# An antibody Fv against a Selenomonas DUF5026 protein

The starting design was an antibody Fv set against a DUF5026 domain-containing protein from an uncultured Selenomonas species.

Target sequence: MALVITKESPLFDLEKIGVGDFVRARHRTWKEHINGIVVYVCAEKAQIVYLPKIHRATRYFTIRAQEIQNGEWAIVHSRDLASVEKVEMTNGYD

Starting design: VH: EVKLEESGGGLVQAGGSMKLSCVASGFTLSLYHMNWVRQSPEKGLEWVAEIQNKIFGSATHYAESVKGRFSISRDDSRSTVYLQMNNLRAEDTGIYYCTRNHEFDGRFIGYWGQGTSVTVSS VL: DIVLTQSPASLAVSPGQRATISCRPSESVSDEVKDYLNWFQQKPGQPPKLLIYAASNLHSGVPARFTGSGSGTDFSLNIHPMEEDDIAMYFCQQSYDDKRTFGGGTKLEIK

A model of the two together, with the target as the first chain:
């Protein structure tokens, strides 16, 4: 009999993050933060649109819930600009 | 698993038309930017066209060499991307690849199909 | 257009040794956040396959013997130890501007 190992899969709380939210984020491999707007979110991932400083074109990146659990991101999030929620890198990746 | 399967290539006379298809599976097509990239011995790898995801209004962009002759489109409900090629020239000969962006950045090429061969005869 | 100059055009390396491939864009392909330079492997009769994105990040499933480095106008792909499975063409590619361009390729062989 093969045992099924159910791993907790981290998921976005869709009551706390939604389309139109402000995000300031830095992945551990990035030199600097990016400011952007959530344009898509589901349980597993969020897509963030941003403008590069040189304004060559709008671009996007993806934040995966698993990556947040892994401690790969520093994130400042605000839905309404009245309150701010923060996630810190946790695994020594910075 | 991300899979991209191109079809519709073959032999065509200069001045003719051809439509390529790219069937996608293993991901929700509407969330991704898609591209066509072609490869020939004389010009190497050459980006041809982009169609952006639904949120970006499925905006299209073209290499200067194909502008006005080629048209990229998508049907997200069929998980399919198309390249309509008109007024074909000998220099359009090559292998045409469908590509999907990498999650890291929408402009990064992440995944390639197997390619479909296009030969434009004079 | 941003021209990507790869060197050498061809390289033969003994198994177990180190292979180094250079890519030099005609202008910087980096901003204050990241490097927009990717590396692809192409074996005969196959499509290109992503190895390295943003100069130094391994794509999923790529062996750790591949390493990427550099920034701006000077980038390298390093393969160590060299294995027979690594015989292929290698291309750098920039996504800095809309006209995405590719290097001319480097053919890697077993010596």
């Amino acid at each position: 009999m093969a045992l099924v190992i159910t791993k907790e899969s981290p998921l976005f709380d869709l009551e706390k993050i939604g389309v139109g939210d402000f995000v300031r984020a830095r992945h551990r491999t990035w030199k600097e933060h990016i400011n952007g707007i959530v344009v898509y979110v589901c349980a597993e991932k969020a897509q963030i649109v941003y403008l590069p400083k040189i304004h060559r074109a709008t671009r996007y990146f993806t934040i995966r819930a698993q990556e947040i659990q892994n401690g790969e991101w520093a994130i400042v999030h605000s839905r309404d600009l009245a309150s701010v929620e923060k996630v810190e890198m946790t695994n020594g990746y910075d | 698993e991300v899979k991209l399967e191109e079809s519709g290539g073959g032999l065509v006379q200069a001045g003719g038309s051809m439509k390529l298809s790219c069937v996608a599976s293993g991901f929700t097509l509407s969330l991704y930017h898609m591209n066509w990239v072609r490869q020939s011995p004389e010009k190497g790898l050459e980006w041809v066209a982009e169609i952006q995801n639904k949120i970006f209004g499925s905006a299209t962009h073209y290499a200067e060499s194909v502008k006005g002759r080629f048209s990229i489109s998508r049907d997200d409900s069929r998980s399919t991307v198309y390249l309509q090629m008109n007024n074909l020239r000998a220099e359009d000969t090559g292998i045409y690849y469908c590509t999907r962006n990498h999650e890291f950045d929408g402009r990064f090429i992440g995944y390639w199909g197997q390619g479909t061969s296009v030969t434009v005869s004079s | 257009d941003i021209v990507l100059t790869q060197s050498p055009a061809s390289l033969a390396v003994s198994p177990g040794q180190r292979a180094t491939i250079s890519c030099r864009p005609s202008e910087s392909v980096s901003d204050e956040v990241k490097d927009y330079l990717n590396w692809f492997q192409q074996k005969p009769g196959q499509p290109p396959k992503l190895l390295i994105y943003a100069a130094s990040n391994l794509h999923s499933g790529v062996p750790a013997r591949f390493t990427g480095s550099g920034s701006g106008t000077d980038f390298s792909l390093n393969i160590h130890p060299m294995e027979e499975d690594d015989i292929a063409m290698y291309f750098c590619q920039q996504s800095y501007d809309d006209k995405r361009t590719f290097g001319g390729g480097t053919k890697l062989e077993i010596k």

Numbering runs sequentially along each chain. Binder residues are marked heavy or light; other residues are the target's. The heavy loops lay across strands bearing Tyr40, Lys45 and Arg59 to Arg64, while light CDR-L1 met the loop around Trp30 and Lys31.

All structures and binding effects were computational predictions, not measurements. Each step was compared with the reference, the best design up to then.

## 1. Heavy Leu31Trp, light Asp31Gln

Heavy Leu31 rested on Tyr40, its backbone hydrogen-bonded to Gln47 and Tyr60; light Asp31 grazed Lys31. The predicted binding outcome against the reference was a large loss. No reliable pose emerged. Tryptophan's bulk or the lost negative charge could have been responsible.

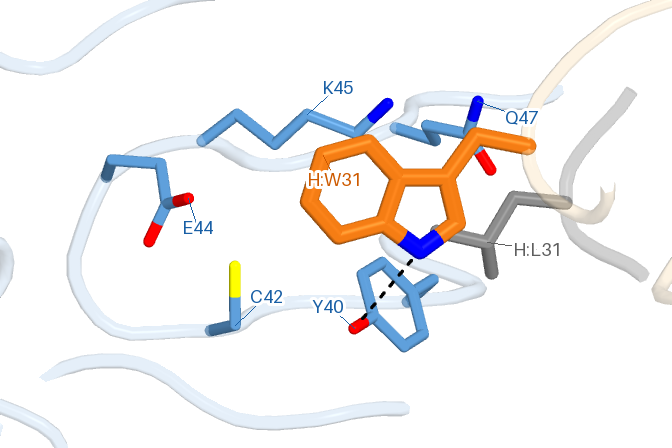
Heavy Leu31Trp near Tyr40, Lys45 and Gln47, with the old side chain gray, the new one orange and target residues blue. These views use one predicted model apiece and draw its polar contacts as dashes; the text counts only contacts that most of the models share.

## 2. Heavy Asp105Ala, heavy Gly106Tyr

In CDR-H3, heavy Asp105 brushed Tyr50 and Tyr60, and heavy Gly106 paired backbone to backbone with Tyr60. Computed against the reference, the outcome was strongly negative for binding. The pose was uncertain. Such close backbone pairing may leave no room for a ring, though neither mutation was tested alone.

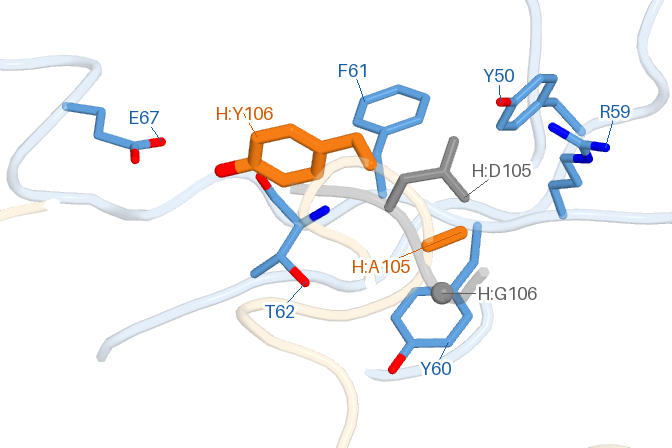
Heavy Gly106Tyr and Asp105Ala, laid onto the earlier design's pose, near Tyr50, Arg59 and Tyr60.

## 3. Light Asp35Asn

Light Asp35 formed a salt bridge with Lys31. Engineered into the reference, the mutation loosened predicted binding. The variant could not be placed reliably. Asparagine keeps aspartate's size but lacks its charge, suggesting that the charge mattered.

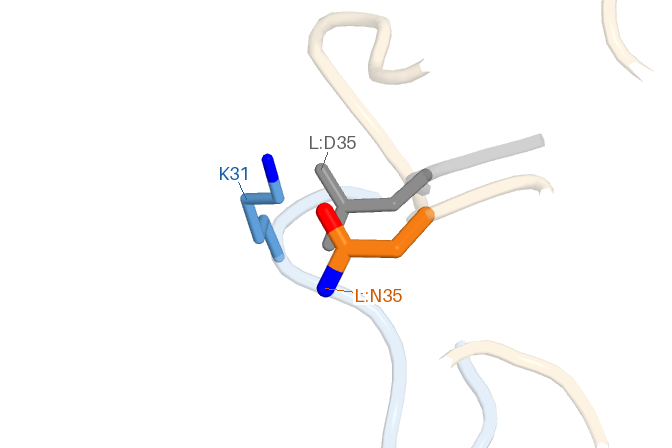
Light Asp35Asn beside Lys31.

## 4. Heavy Leu31Ser, light Asp31Glu

Heavy Leu31 leaned on Tyr40, and light Asp31 lay at the edge of Lys31. Were the binder to take on both mutations, the predicted result would be a severe loss of binding. No dependable pose was found. Serine offers less nonpolar surface and glutamate lengthens the acid, but their effects could not be separated.

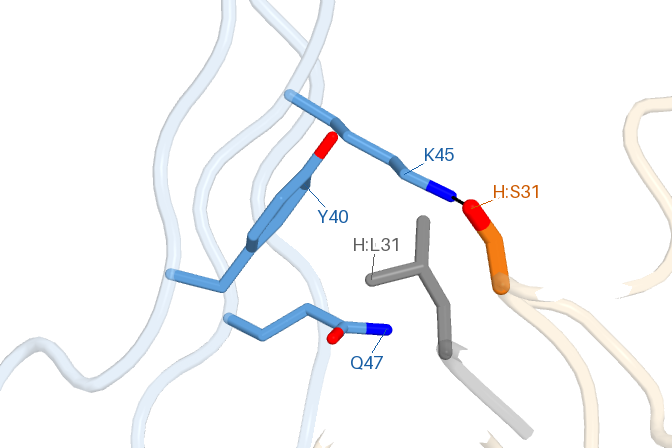
Heavy Leu31Ser near Tyr40, Lys45 and Gln47.

## 5. Heavy Ile55Thr, light Asp35Ser

Heavy Ile55 in CDR-H2 covered Val39 and Tyr40, while light Asp35 paired with Lys31. The variant's predicted binding underperformed the reference. Its placement was unresolved. Removing the acid again may have sufficed, leaving the cost of a polar threonine on that hydrophobic patch unknown.

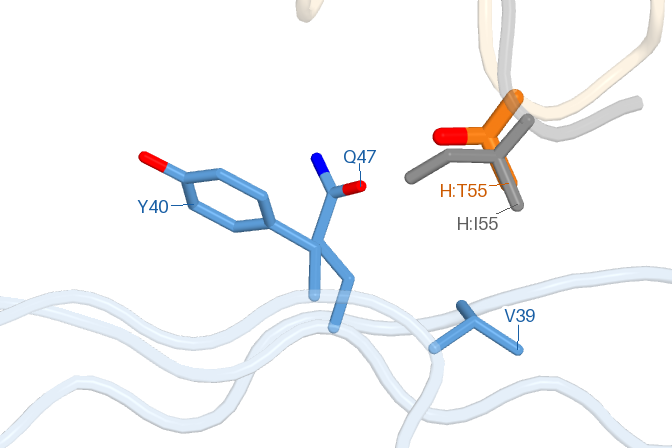
Heavy Ile55Thr near Val39, Tyr40 and Gln47.

## 6. Heavy Glu103Tyr

Heavy Glu103 made salt bridges with Lys45 and Arg64, lay against Thr62 and Arg64, and hydrogen-bonded to Thr62 through its backbone. The predicted binding outcome was a wash, and the reference stood. Tyrosine kept the backbone bond and the Arg64 packing, while heavy Ile55 slipped off Tyr40. The salt bridges were apparently dispensable, perhaps because the ring compensated.

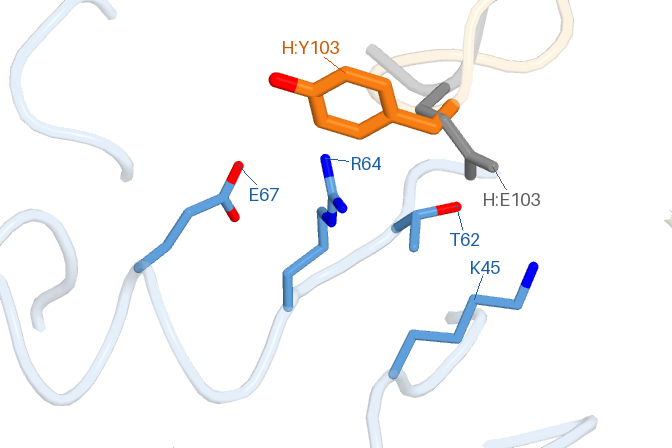
Heavy Glu103Tyr among Lys45, Thr62 and Arg64.

## 7. Heavy Asn53Gly, heavy Phe56Lys, light Tyr96Val

Heavy Asn53 skimmed Gln47 and Tyr60, and heavy Phe56 nestled among Val49, Thr58, Arg59 and Tyr60. Light Tyr96 touched Arg56, its backbone bonded to Arg59. The computed outcome against the reference was strongly negative for binding. No credible pose remained. Replacing a well-packed ring with a positive charge near Arg59 was a plausible cause, though not an isolated one.

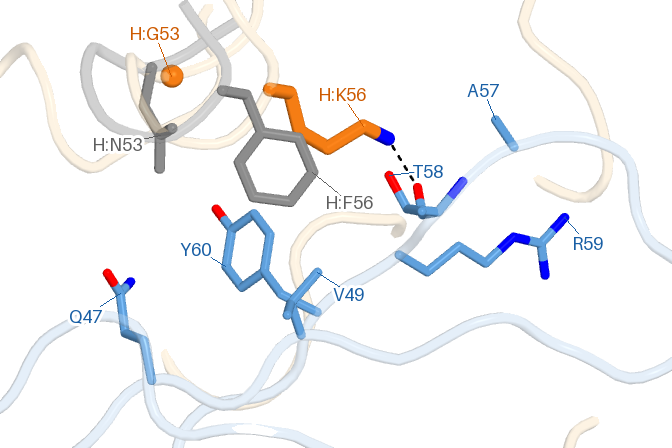
Heavy Phe56Lys and Asn53Gly near Gln47, Val49, Arg59 and Tyr60.

## 8. Light Ser30Thr

Light Ser30 made only glancing contact with Lys31. Introduced into the reference, the mutation preserved predicted binding and was not retained. Threonine stayed equally peripheral, and heavy Ile55 lost Tyr40. An extra methyl group seemingly offered the lysine nothing.

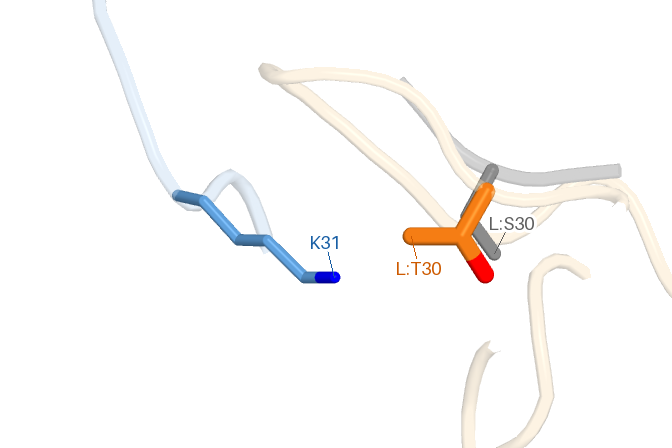
Light Ser30Thr beside Lys31.

## 9. Heavy Phe104Val, light Val33Ser

Heavy Phe104 lay against Trp30. Light Val33 touched Trp30 and Ile34 and shared a backbone hydrogen bond with Lys31. With both mutations, the expected result would be a loss of binding. The pose was doubtful. Both reduced the nonpolar surface facing Trp30, which probably weakened that patch.

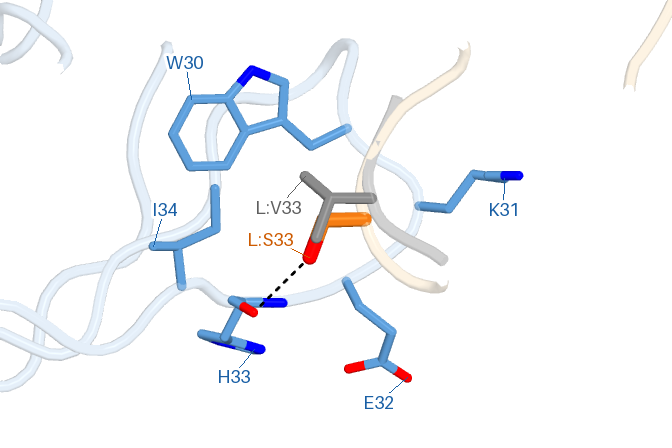
Light Val33Ser near Trp30, Lys31 and Ile34.

## 10. Heavy Asp105Tyr, light Tyr96Gln

Heavy Asp105 lightly met Tyr50 and Tyr60, while light Tyr96 lay along Arg56 and bonded to Arg59 through its backbone. The variant's modelled binding fell short of the reference. No trustworthy pose was obtained. Crowding in CDR-H3 or loss of the light-chain ring could each explain this.

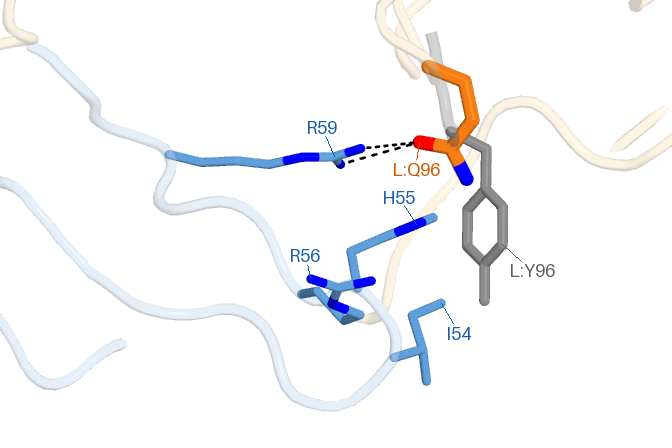
Light Tyr96Gln near His55, Arg56 and Arg59.

## 11. Heavy Leu31Pro, heavy Asn101Ala, light Tyr36Arg

Heavy Leu31 contacted Tyr40, Gln47 and Tyr60, heavy Asn101 hydrogen-bonded to Tyr60, and light Tyr36 grazed Tyr50 and Arg59. Relative to the reference, the predicted binding outcome was a loss. The arrangement was uncertain. Proline constrains the backbone, alanine lacks a hydrogen-bonding side chain, and arginine might repel Arg59; any could have contributed.

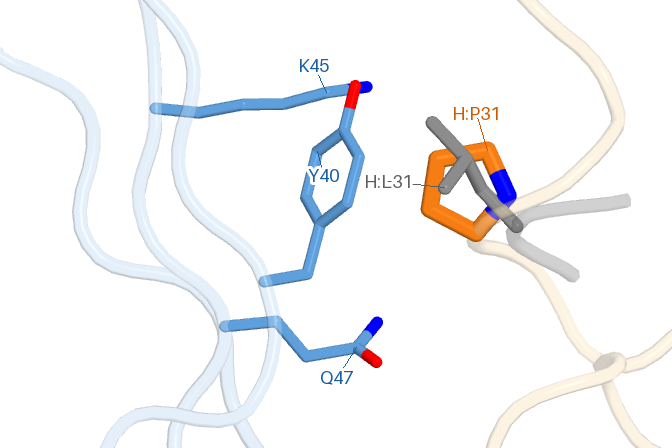
Heavy Leu31Pro near Tyr40, Lys45 and Gln47.

## 12. Heavy Leu31Glu

Heavy Leu31 sat on Tyr40, with backbone bonds to Gln47 and Tyr60. The computed outcome was flat for binding, leaving the reference unchanged. Glutamate instead lay against Lys45 and formed a salt bridge with it. Heavy Tyr32 and heavy Glu103 lost their bonds to that lysine, and heavy Asn101 lost its bond to Tyr60. The new pairing apparently just replaced existing ones. Leucine was therefore not essential, so the earlier losses could have owed much to the accompanying mutations.

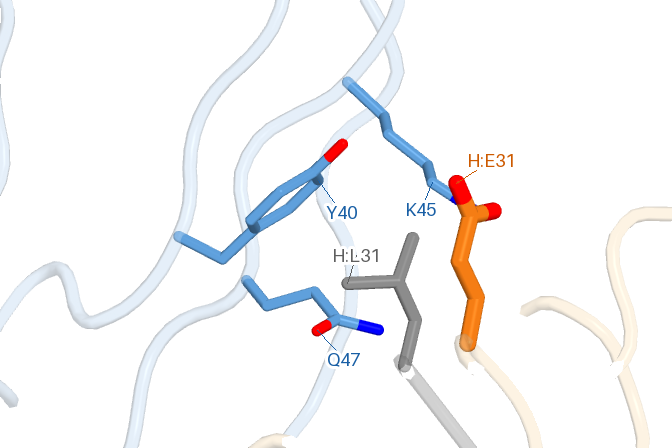
Heavy Leu31Glu near Tyr40, Lys45 and Gln47.

## 13. Light Ser30Asp

Light Ser30 lay just within reach of Lys31. Engineered into the reference, the mutation tightened predicted binding, and this variant became the reference. Aspartate formed a salt bridge with Lys31. Light Tyr36 and light Asn57 gained hydrogen bonds to Tyr50 and Thr29, respectively, while heavy Ile55 left Tyr40. Since threonine had made no difference here, charge was the likely benefit.

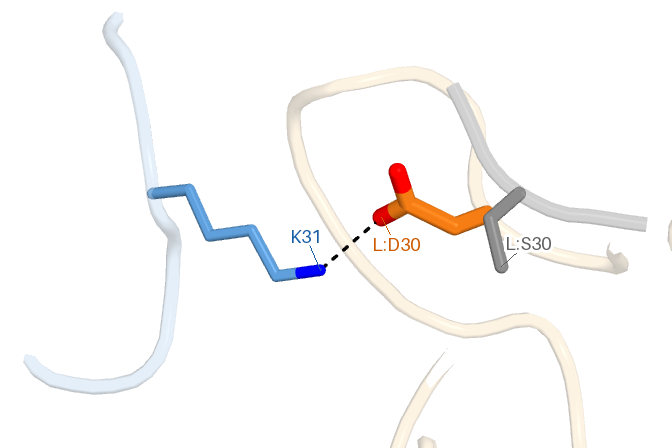
Light Ser30Asp beside Lys31.

## 14. Heavy His102Ser, heavy Gly110Ala, light Lys34Asn

Heavy His102 and heavy Gly110 had no persistent target contacts, while light Lys34 rested on Trp30. With these mutations, the predicted result would be a large improvement in binding, and all were carried forward.

The backbone of heavy Ser102 bonded to Tyr60, heavy Ala110 stayed clear of the target, and light Asn34 brushed Thr29, Trp30 and Lys31. Heavy Glu50 gained a salt bridge with Arg59, heavy Gln52 a bond to the Thr58 backbone, and heavy Asn53 a bond to Gln47. Hydrogen bonds from heavy Asn101 to Tyr60, heavy Glu103 to the Thr62 backbone and light Tyr36 to Tyr50 disappeared. A smaller residue may have let CDR-H3 settle, and removing a positive charge near Lys31 may have helped, but no mutation could be credited individually.

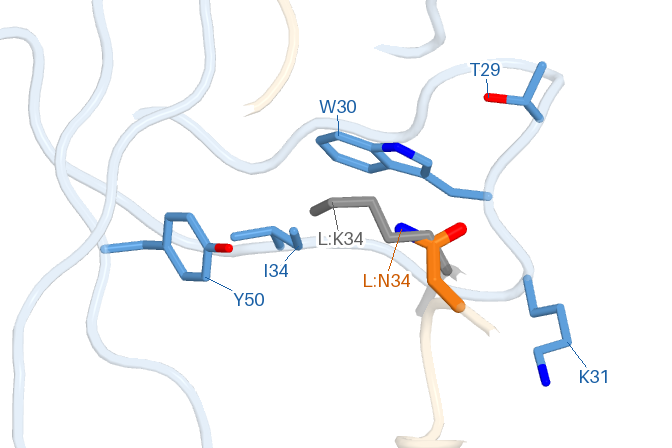
Light Lys34Asn near Thr29, Trp30 and Lys31.

## 15. Heavy Tyr32Leu, light Asp98Asn

Heavy Tyr32 hydrogen-bonded to Lys45, and light Asp98 formed a salt bridge with Arg59. The variant's predicted binding outperformed the reference, which it replaced. Leucine only grazed Tyr60, and asparagine held Arg59 by a hydrogen bond. The links from heavy Glu50 to Arg59 and heavy Gln52 to Thr58 were lost. These contacts did not explain the gain.

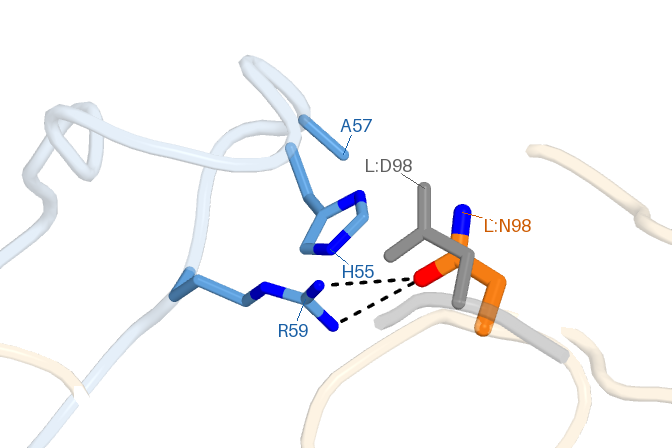
Light Asp98Asn near His55, Ala57 and Arg59.

## 16. Heavy Ser102Asn, light Asp97Ser

Heavy Ser102 bonded to Tyr60 through its backbone, and light Asp97 lay against His55. The predicted binding outcome was a large loss, so the reference was kept. Asparagine scarcely reached Tyr60, and serine had no lasting contact. Light Tyr96 left His55, and light Asn98 and light Arg100 parted from Arg59, which gained a salt bridge with light Asp31. Heavy position 102 may favor a small residue, but disruption of CDR-L3 was equally plausible.

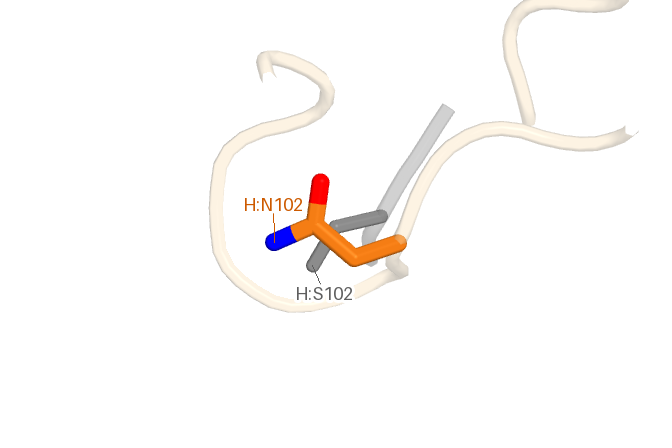
Heavy Ser102Asn, with no target residue close enough to be drawn.

## The final design and what the target favored

The best design came from step 15, with a confidently modelled interface and far better predicted binding than the start. It carried heavy Tyr32Leu, His102Ser and Gly110Ala, and light Ser30Asp, Lys34Asn and Asp98Asn.

Final design: VH: EVKLEESGGGLVQAGGSMKLSCVASGFTLSLLHMNWVRQSPEKGLEWVAEIQNKIFGSATHYAESVKGRFSISRDDSRSTVYLQMNNLRAEDTGIYYCTRNSEFDGRFIAYWGQGTSVTVSS VL: DIVLTQSPASLAVSPGQRATISCRPSESVDDEVNDYLNWFQQKPGQPPKLLIYAASNLHSGVPARFTGSGSGTDFSLNIHPMEEDDIAMYFCQQSYDNKRTFGGGTKLEIK

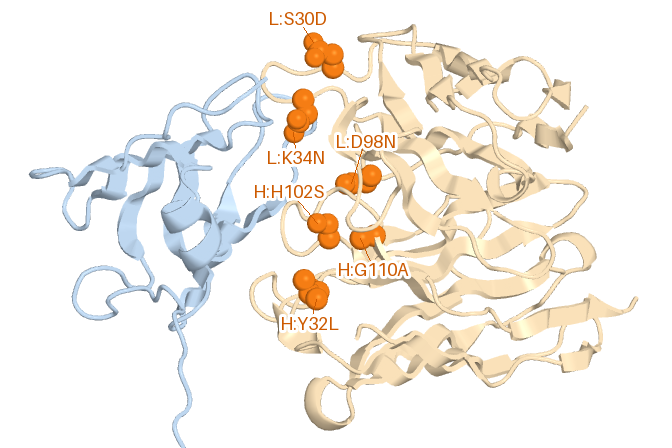
The final complex, with the target pale blue, the binder pale orange and side chains differing from the start as orange spheres.

The predictions most clearly favored acids at light positions 30 and 35, facing Lys31. Evidence from combined mutations supported keeping aromatic heavy Phe56 against Val49 and Tyr60, hydrophobic heavy Phe104 and light Val33 around Trp30, and light Tyr96, finally beside Ile54 and His55. It also favored small heavy Ser102 and Gly106, whose backbones bonded to Tyr60.

Heavy Leu31 and Ile55 covered Tyr40 in the final model, although that packing could be lost without a predicted penalty. Salt bridges were not uniformly valuable: heavy position 103 tolerated tyrosine, and light position 98 accepted a neutral amide. The changes to avoid, on these predictions, were removing acids near Lys31 and, more tentatively, shrinking the hydrophobic contacts at Trp30, crowding the backbone pairing at Tyr60 or adding positive charge near Arg59.